Minibinder substitutions against segregation and condensation protein B

The target is segregation and condensation protein B from an unclassified Elusimicrobiota bacterium, possibly a single domain of it: MELKKIIETLLFITDEPLRTEKIARICEIKDSKRVEEKLEELKYQYDMENRALSVMKIAGGWQMSTRNEYSLWIRKLYQTRLTLRLSNAGLETLSIIAYRQPITRAEIEAIRGVDVIGPLETLIERKLITVVGRKETVGRPILYGTTEEFLRQFGLNSLEDLPKLDTVVSRESIDVIDGKIKAQNAEDPASAPQLFEQSVPRPEKAEEKAGRNSASGAPDAVPLPIAREDGSHADGQAENGEKN

The starting design is a 63-residue minibinder with three helices: EKITLDQALFAFALLIFQKYEKNPNFKISKELFEQILKKLEEKKEKYKELYEEGKKLYEKYFG

In silico complex, binder last:
């Protein structure tokens, strides 16, 4: 049984990135460097043969993926099935939580200027956010944060993969300079004036629900067309995705 | 708290556009993409470059 073909099969069937050590354990190989070498050979082979698929290393391990050139056809295939939809209010609320978590409802409302109960309920129902604790202040209000499902929907391995404020500033013109805000508020709350300098605990605190969910956190895309064949069942009406 | 609403939306838009360029399996709804473009357009003097990148991606993938 050829090791490289075994690895290729595992990358094909998995719905999550595989760490080299896990592959080595499955293959009963003590030296994970040998597995790493085969993974690099697969990557090189797929690139040199100009295949529609690629083998790549990402923060969570190795995975097989499709290349950008073919994304239009992939979207056509999946457009009725794996499409994230949010209202305007949901998008704004999720964006705030993603970058300011852990955060209370009142803090979100202060930023948005409107009531956010509806968006919060919808984001929770969609499993994009969850309760991650309570703030130690009067009333002990609920703190919200993003989930592993949020990471999967946006193709992130961790919250640290979110664009940093420095990247945002480098892509803007002058108005962010006025804020100077956040380039350092997470780390240097004392230095520059800024619009929001709150130094809340970092998103990594979402770990309360992490763990197991990462195993099911593969990217949304079905690695290959297997599921399509069964179209009749799915009850795929998934409920609908209607607002709510 | 460290990022304004506009900057959070801008950073989120940047994430999505980068994923469209680098990950062929990534997708969001056309409606959500359009919402992001609309938000960038409302502030396009601040986010002109990203707005134009988004428009190019929109034409490529939804046009």
């Amino acid at each position: 049984m050829e090791l490289k073909k075994i690895i290729e099969t595992l990358l094909f069937i998995t719905d999550e990135p595989l760490r080299t050590e896990k592959i080595a354990r499955i293959c009963e190989i003590k030296d994970s460097k040998r597995v790493e070498e085969k993974l690099e050979e697969l990557k090189y082979q797929y690139d040199m043969e100009n295949r529609a698929l690629s083998v790549m290393k990402i923060a969570g391990g190795w995975q097989m993926s499709t290349r950008n050139e073919y994304s239009l056809w992939i979207r056509k295939l999946y457009q009725t099935r794996l499409t994230l939809r949010l209202s305007n209010a949901g998008l704004e609320t999720l964006s705030i939580i993603a970058y300011r978590q852990p955060i209370t409802r009142a803090e979100i409302e202060a930023i948005r200027g409107v009531d956010v109960i509806g968006p919060l309920e919808t984001l929770i129902e969609r499993k994009l956010i969850t309760v991650v604790g309570r703030k130690e202040t009067v009333g002990r209000p609920i703190l919200y944060g993003t989930t592993e499902e949020f990471l999967r929907q946006f193709g992130l391995n961790s919250l640290e993969d979110l664009p940093k404020l420095d990247t945002v500033v480098s892509r803007e013109s002058i108005d962010v300079i006025d804020g100077k805000i956040k380039a350092q508020n997470a780390e240097d709350p004392a230095s520059a004036p800024q619009l929001f300098e709150q130094s809340v605990p970092r998103p990594e605190k979402a770990e309360e629900k992490a763990g197991r969910n990462s195993a099911s956190g593969a990217p949304d895309a079905v690695p290959l067309p297997i599921a399509r064949e069964d179209g009749s069942h799915a009850d795929g009406q998934a409920e609908n995705g209607e607002k709510n | 708290e460290k990022i304004t609403l506009d900057q959070a939306l801008f950073a989120f838009a940047l994430l999505i556009f980068q994923k469209y360029e680098k990950n062929p399996n990534f997708k969001i709804s056309k409606e959500l993409f359009e919402q992001i473009l609309k938000k960038l357009e409302e502030k396009k003097e601040k986010y002109k470059e990203l707005y134009e990148e988004g428009k190019k991606l929109y034409e490529k993938y939804f046009g």

The site is largely hydrophobic. In the starting model, the binder's first helix lies across target L91, L94, S95, I96 and Y99 and extends to F150, F154, L156 and P163. The loop that follows passes target T66 to N68, R75 and L84, and the second helix meets L84, L86, L91 and E92. All structures here are computed, and every shift in binding is a prediction, not a measurement. Each variant is made from the running best, initially the starting design, and compared with it.

The first variant is I3->Y, in the binder's N-terminal loop, where isoleucine rests against target Y99 and L165. Predicted affinity is lower, and the substitution is dropped. The model cannot place this variant reliably, so its contacts are unknown. A long aromatic ring may fit poorly in a space that suits a compact, branched side chain.

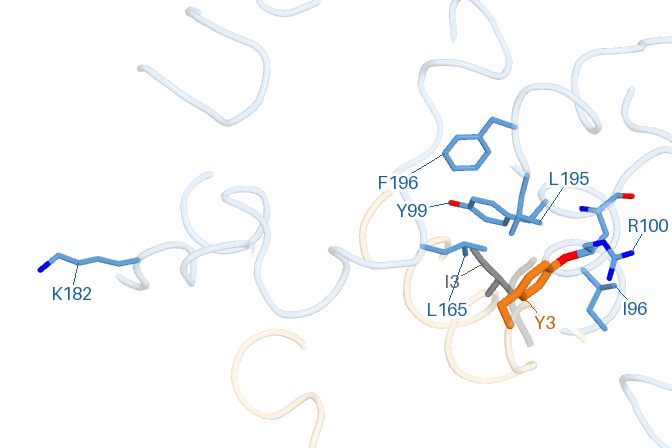
I3->Y near target Y99, R100 and L165, with the old side chain gray, the new one orange and target residues blue. Throughout, dashed lines are the polar contacts of just the one model drawn; only those that persist from model to model count as bonds in the text.

K2->Q and L32->D are tried together. K2 only grazes target R100, while L32, in the second helix, lies against target L84 and L91. The pair gives much lower predicted affinity and is discarded. No dependable pose emerges. Putting a carboxylate between leucines is the likelier cause, since it gives up water without gaining a partner, but neither substitution is tested alone.

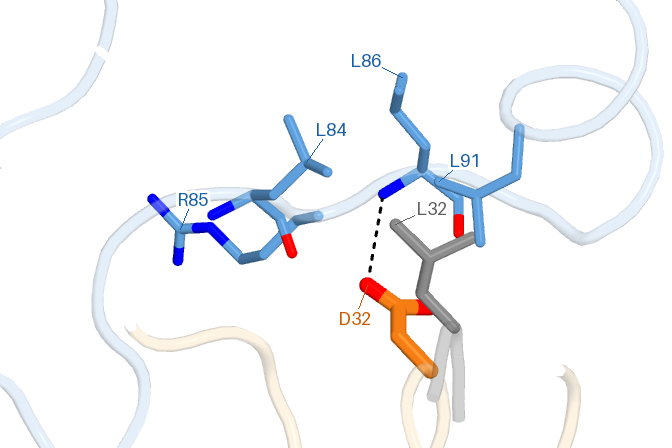
L32->D with target L84, R85, L86 and L91.

Another variant combines K2->E, which reverses the charge near target R100, with Y61->F, which removes a hydroxyl from a third-helix ring touching target S71. Predicted affinity is essentially unchanged, so the starting design stays. Neither new residue holds a consistent target contact. The binder shifts: its K27 gains a backbone hydrogen bond with target L84 and its Q35 meets N88, while its E49 loses a salt bridge to target R171. These differences may cancel.

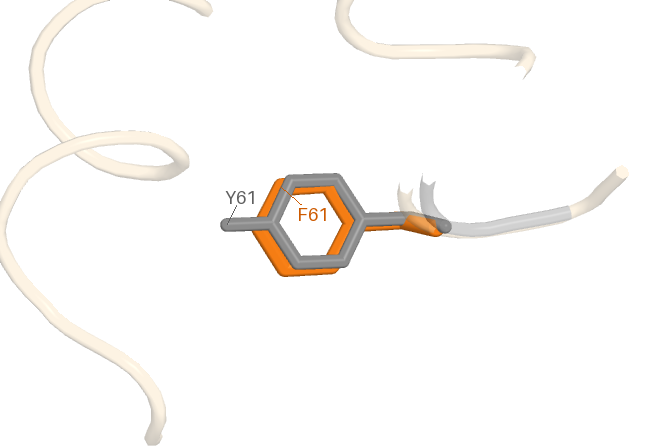
Y61->F, with the old binder overlaid on the new pose and no target residue near enough to draw.

I3->M is paired with L15->Y. I3 touches target Y99 and L165, and L15, in the first helix, sits among target F154, L156 and P163. Here predicted affinity is far lower, and both are rejected. With no trustworthy pose the cause is uncertain, but tyrosine may be too large and too polar at its tip for the hollow that leucine fills.

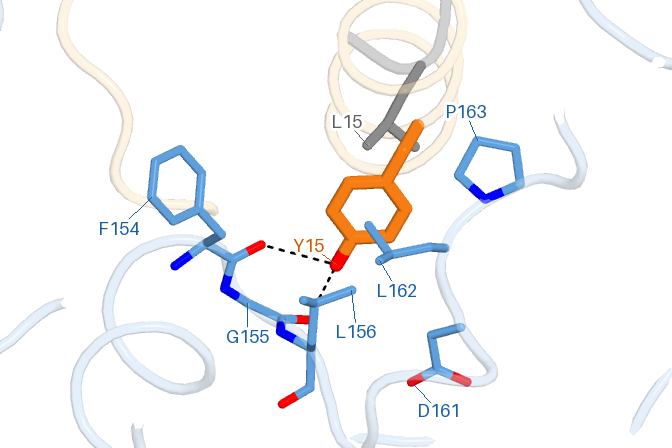
L15->Y among target F154, L156, L162 and P163.

I3->E and A11->W both alter residues that touch target Y99, the alanine doing so from the first helix. The result is much lower predicted affinity, and neither is kept. The complex is not modelled with confidence. Glutamate brings charge to a nonpolar contact and tryptophan needs far more room than a methyl group, so either could be responsible.

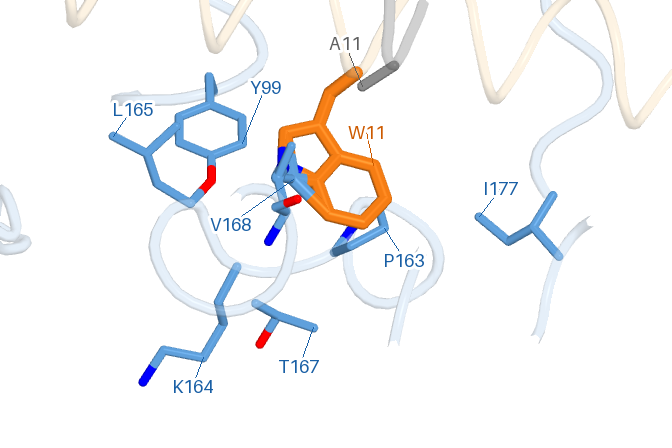
A11->W near target Y99, P163, L165 and V168.

E1->Q removes the negative charge from the binder's first side chain, which only brushes target V200. This leaves predicted affinity about level, and it is not adopted. In a shifted pose, Q1 skims target R100, binder A11 reaches target V168 and binder K27 reaches T83. A loosely held terminal residue probably contributes little either way.

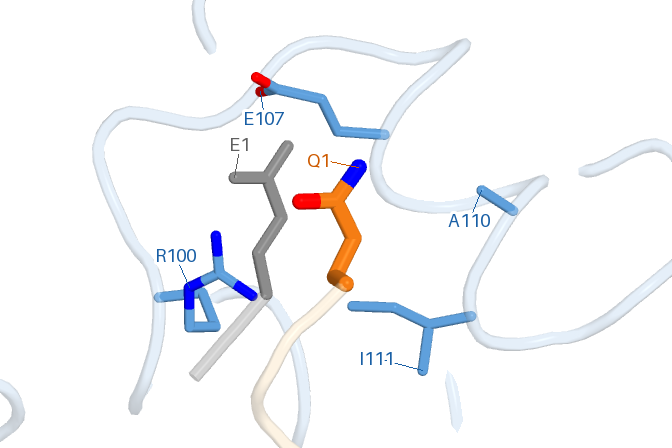
E1->Q near target R100, E107, A110 and I111, with the old binder overlaid on the new pose.

E1->Y changes the same lightly engaged residue, this time with L50->D, at a third-helix leucine that has no consistent target contact. Predicted affinity is far lower, and the variant is set aside. Its placement is uncertain, and the old contacts do not explain the loss. One possibility is that L50 supports the binder's own fold, which aspartate, a charged residue and poor helix former, would weaken.

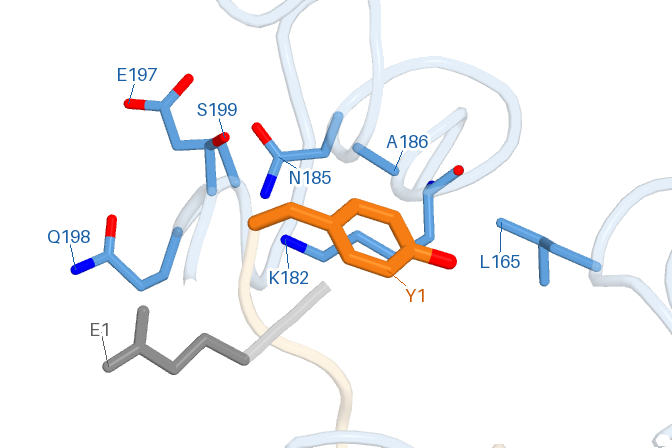
E1->Y near target L165, K182 and E197 to S199, with the variant overlaid on the earlier pose.

I16->E and K27->L come as a pair. I16, in the first helix, touches target F154, and K27, in the following loop, lies along target R75. Together they make predicted affinity much lower and are not retained. The model finds no reliable arrangement. A charge against the phenylalanine ring is a plausible penalty, though the loop substitution could also matter.

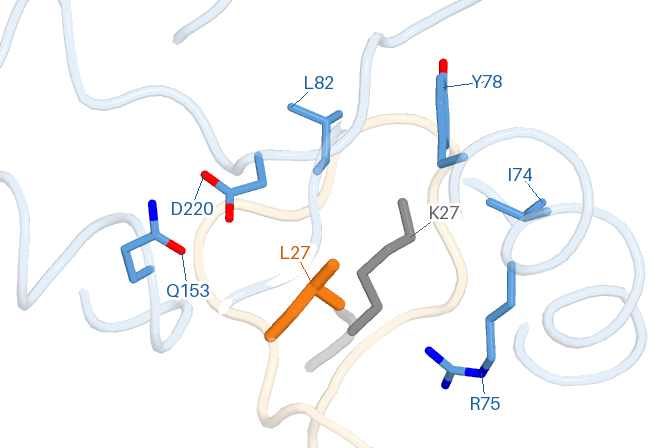
K27->L near target I74, R75, Y78 and L82, with the variant overlaid on the earlier pose.

F10->W and Y20->F exchange aromatic residues in the first helix, where F10 has only a glancing contact with target V168 and Y20 with target N68. There is no appreciable change in predicted affinity, so the running best stands. The pose moves, W10 spreads over target T167, V168 and V169, and F20 has no lasting contact. Binder L14, F17 and Q18 also reach target S173, I177 and V176, respectively. Extra contact with this peripheral stretch appears not to be enough for a gain.

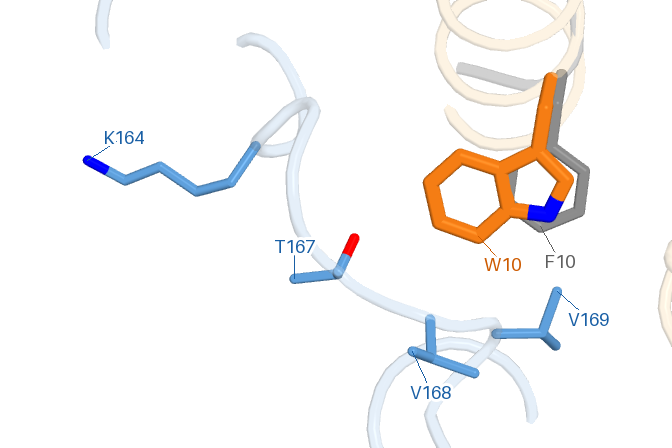
F10->W beside target T167, V168 and V169, with the old binder overlaid on the new pose.

L32->I rearranges the branching of the side chain that lies against target L84 and L91. Predicted affinity comes out lower, and leucine stays. No reliable pose is available. Isoleucine is similarly hydrophobic but branches closer to the backbone and is less suited to a helix. Taken with the aspartate variant, this suggests that the position needs the right shape as well as nonpolar character.

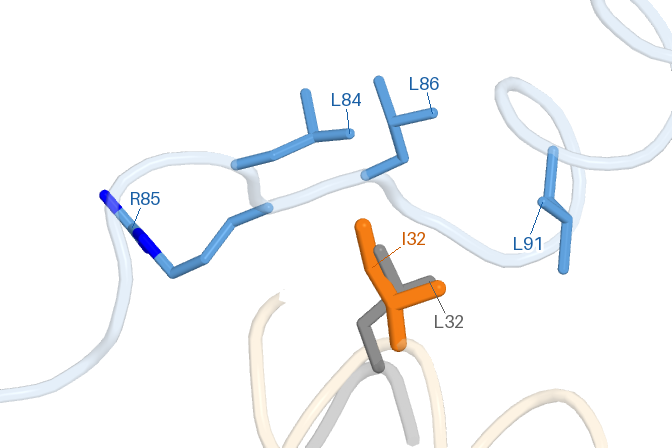
L32->I with target L84, R85, L86 and L91.

A11->R enlarges the residue facing target Y99, while L15->A shortens the one among target F154, L156 and P163. With both, predicted affinity is much lower, and they are abandoned. The binding mode is unresolved. Arginine may crowd the tyrosine, and alanine may leave a cavity. Along with the L15->Y variant, this hints that the hollow is sized for leucine, although position 15 never changes alone.

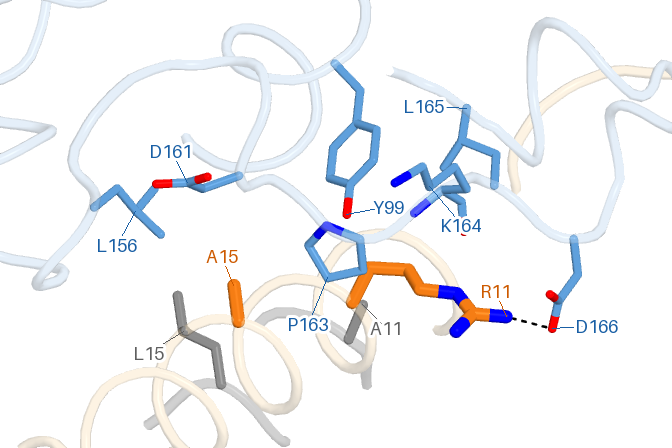
A11->R and L15->A near target Y99, L156, P163 and L165.

K2->Q, at the lysine grazing target R100, is now combined with A11->Y, at the alanine against target Y99. This variant has lower predicted affinity and is not kept. It also lacks a dependable pose. Tryptophan, arginine and tyrosine at position 11 all accompany losses, which points to limited room, though each comes with another substitution.

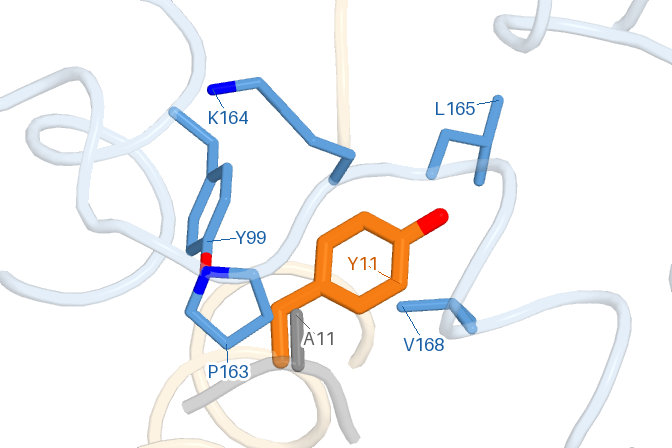
A11->Y near target Y99, P163, L165 and V168, with the variant overlaid on the earlier pose.

Q35->M replaces a second-helix glutamine that hydrogen bonds to the backbone of target L86. Predicted affinity is much higher, and this variant becomes the running best. M35 lies against target S87 and N88. The binder shifts, with its K27 forming a backbone hydrogen bond to target L84 and its K39 a hydrogen bond to N88. A flexible nonpolar side chain may cover this edge of the hydrophobic patch at less cost in lost water than an amide. The K27 bond alone is unlikely to explain the gain, because it also appears with K2->E and Y61->F.

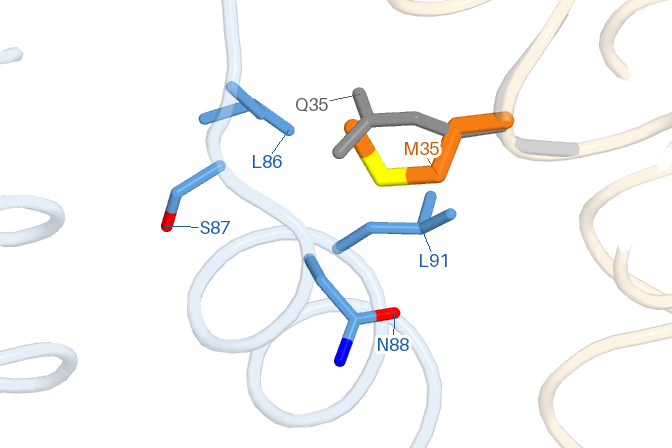
Q35->M beside target L86, S87, N88 and L91, with the old binder overlaid on the new pose.

On the M35 background, Q18->K is combined with N25->I. Q18, in the first helix, now touches target V176 and I177, while the loop residue N25 has no consistent target contact. The outcome is far lower predicted affinity, and neither is carried forward. I25 reaches target I74, but K18 holds no contact. The pose shifts, separating binder A8 from target I96, K19 from the G155 backbone and K39 from E92. Asparagine adopts turn conformations that isoleucine resists, so a distorted loop is one possible cause, as is the loss of Q18's contacts.

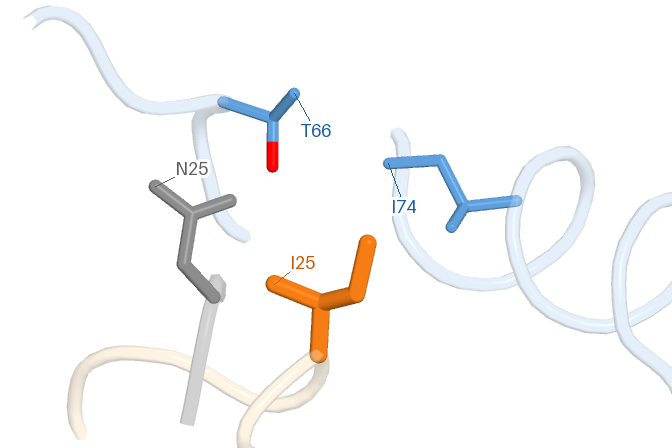
N25->I near target T66 and I74, with the old binder overlaid on the new pose.

K19->S is tried with Y61->F. K19, in the first helix, hydrogen bonds to the backbone of target G155, and Y61 has no stable target contact in the running best. Predicted affinity is higher, and both substitutions join M35. S19 only skims target F154, while F61 settles against target L72 and R75. Binder K39 trades its close contact with target E92 for one with L91. The phenyl ring may suit the leucine and the arginine's aliphatic stem, but Y61->F gives no gain in its earlier pairing, so the credit cannot be assigned. The G155 hydrogen bond appears dispensable.

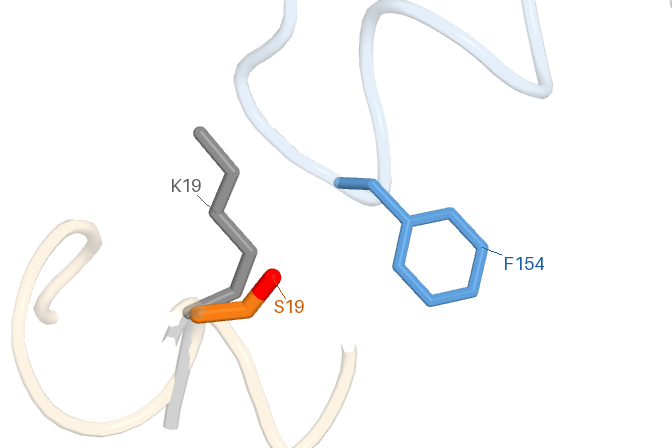
K19->S beside target F154, with the old binder overlaid on the new pose.

E1->S and L14->K are then made together. E1 brushes target R100, and L14, in the first helix, touches target P163, V168, S173 and I177. Again predicted affinity is higher, and the pair enters the running best. S1 makes no lasting contact, while K14 retains P163 and V168. Binder K46 meets target V169 and forms a backbone hydrogen bond with S170, and binder L50 meets V168. Meanwhile binder I3 leaves target L165, F17 leaves I177, and Q18 loses a hydrogen bond to the S173 backbone. Lysine may keep a nonpolar contact through its stem while its tip faces water, letting this target loop settle differently, but its effect is not separated from that of S1.

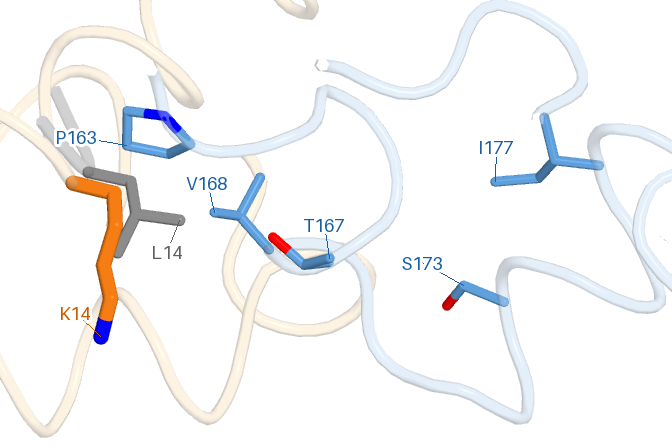
L14->K near target P163, V168, S173 and I177.

The best design overall carries E1->S, L14->K, K19->S, Q35->M and Y61->F, and has a confidently modelled interface and much higher predicted affinity than the start: SKITLDQALFAFAKLIFQSYEKNPNFKISKELFEMILKKLEEKKEKYKELYEEGKKLYEKFFG

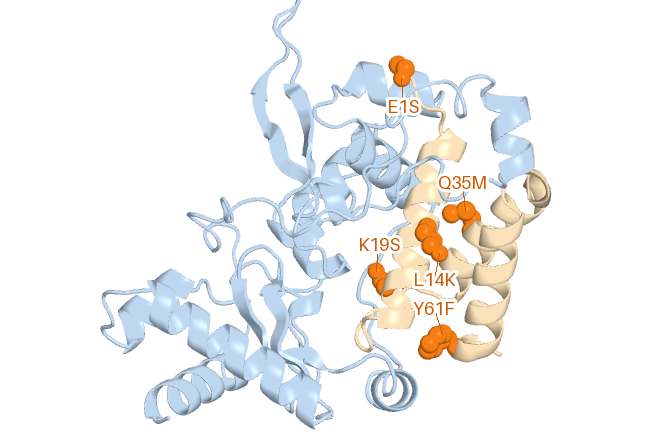
The final complex, with the target pale blue, the binder pale orange and side chains that differ from the start shown as orange spheres.

Against this target, the predictions favor a closely fitted nonpolar face. Binder F12 is central in the model, touching target L91, L94, S95, A98, Y99, F150 and F154, and L5, A8 and L9 continue that face, though none of these is varied. Around them, the predictions favor leucine at 15 for target F154, L156 and P163, leucine at 32 and isoleucine at 16 for target L91, a small residue at 11 against Y99, and isoleucine at 3, which ends up beside R100. Methionine at 35, against target N88, is the only isolated substitution that raises predicted affinity.

At the edges, the favored design has lysine at 14 by target P163 and V168, phenylalanine at 61 by L72 and R75, and serine at 1 and 19, all supported only in pairs. The binder loop from N23 to K27 makes backbone hydrogen bonds with target R75, T83 and L84 and seems best left intact. The predictions argue against bulk at 3 or 11, resizing 15, even a conservative swap at 32, and acidic side chains at the hydrophobic positions 3, 16, 32 and 50, although most of that evidence also comes from paired substitutions.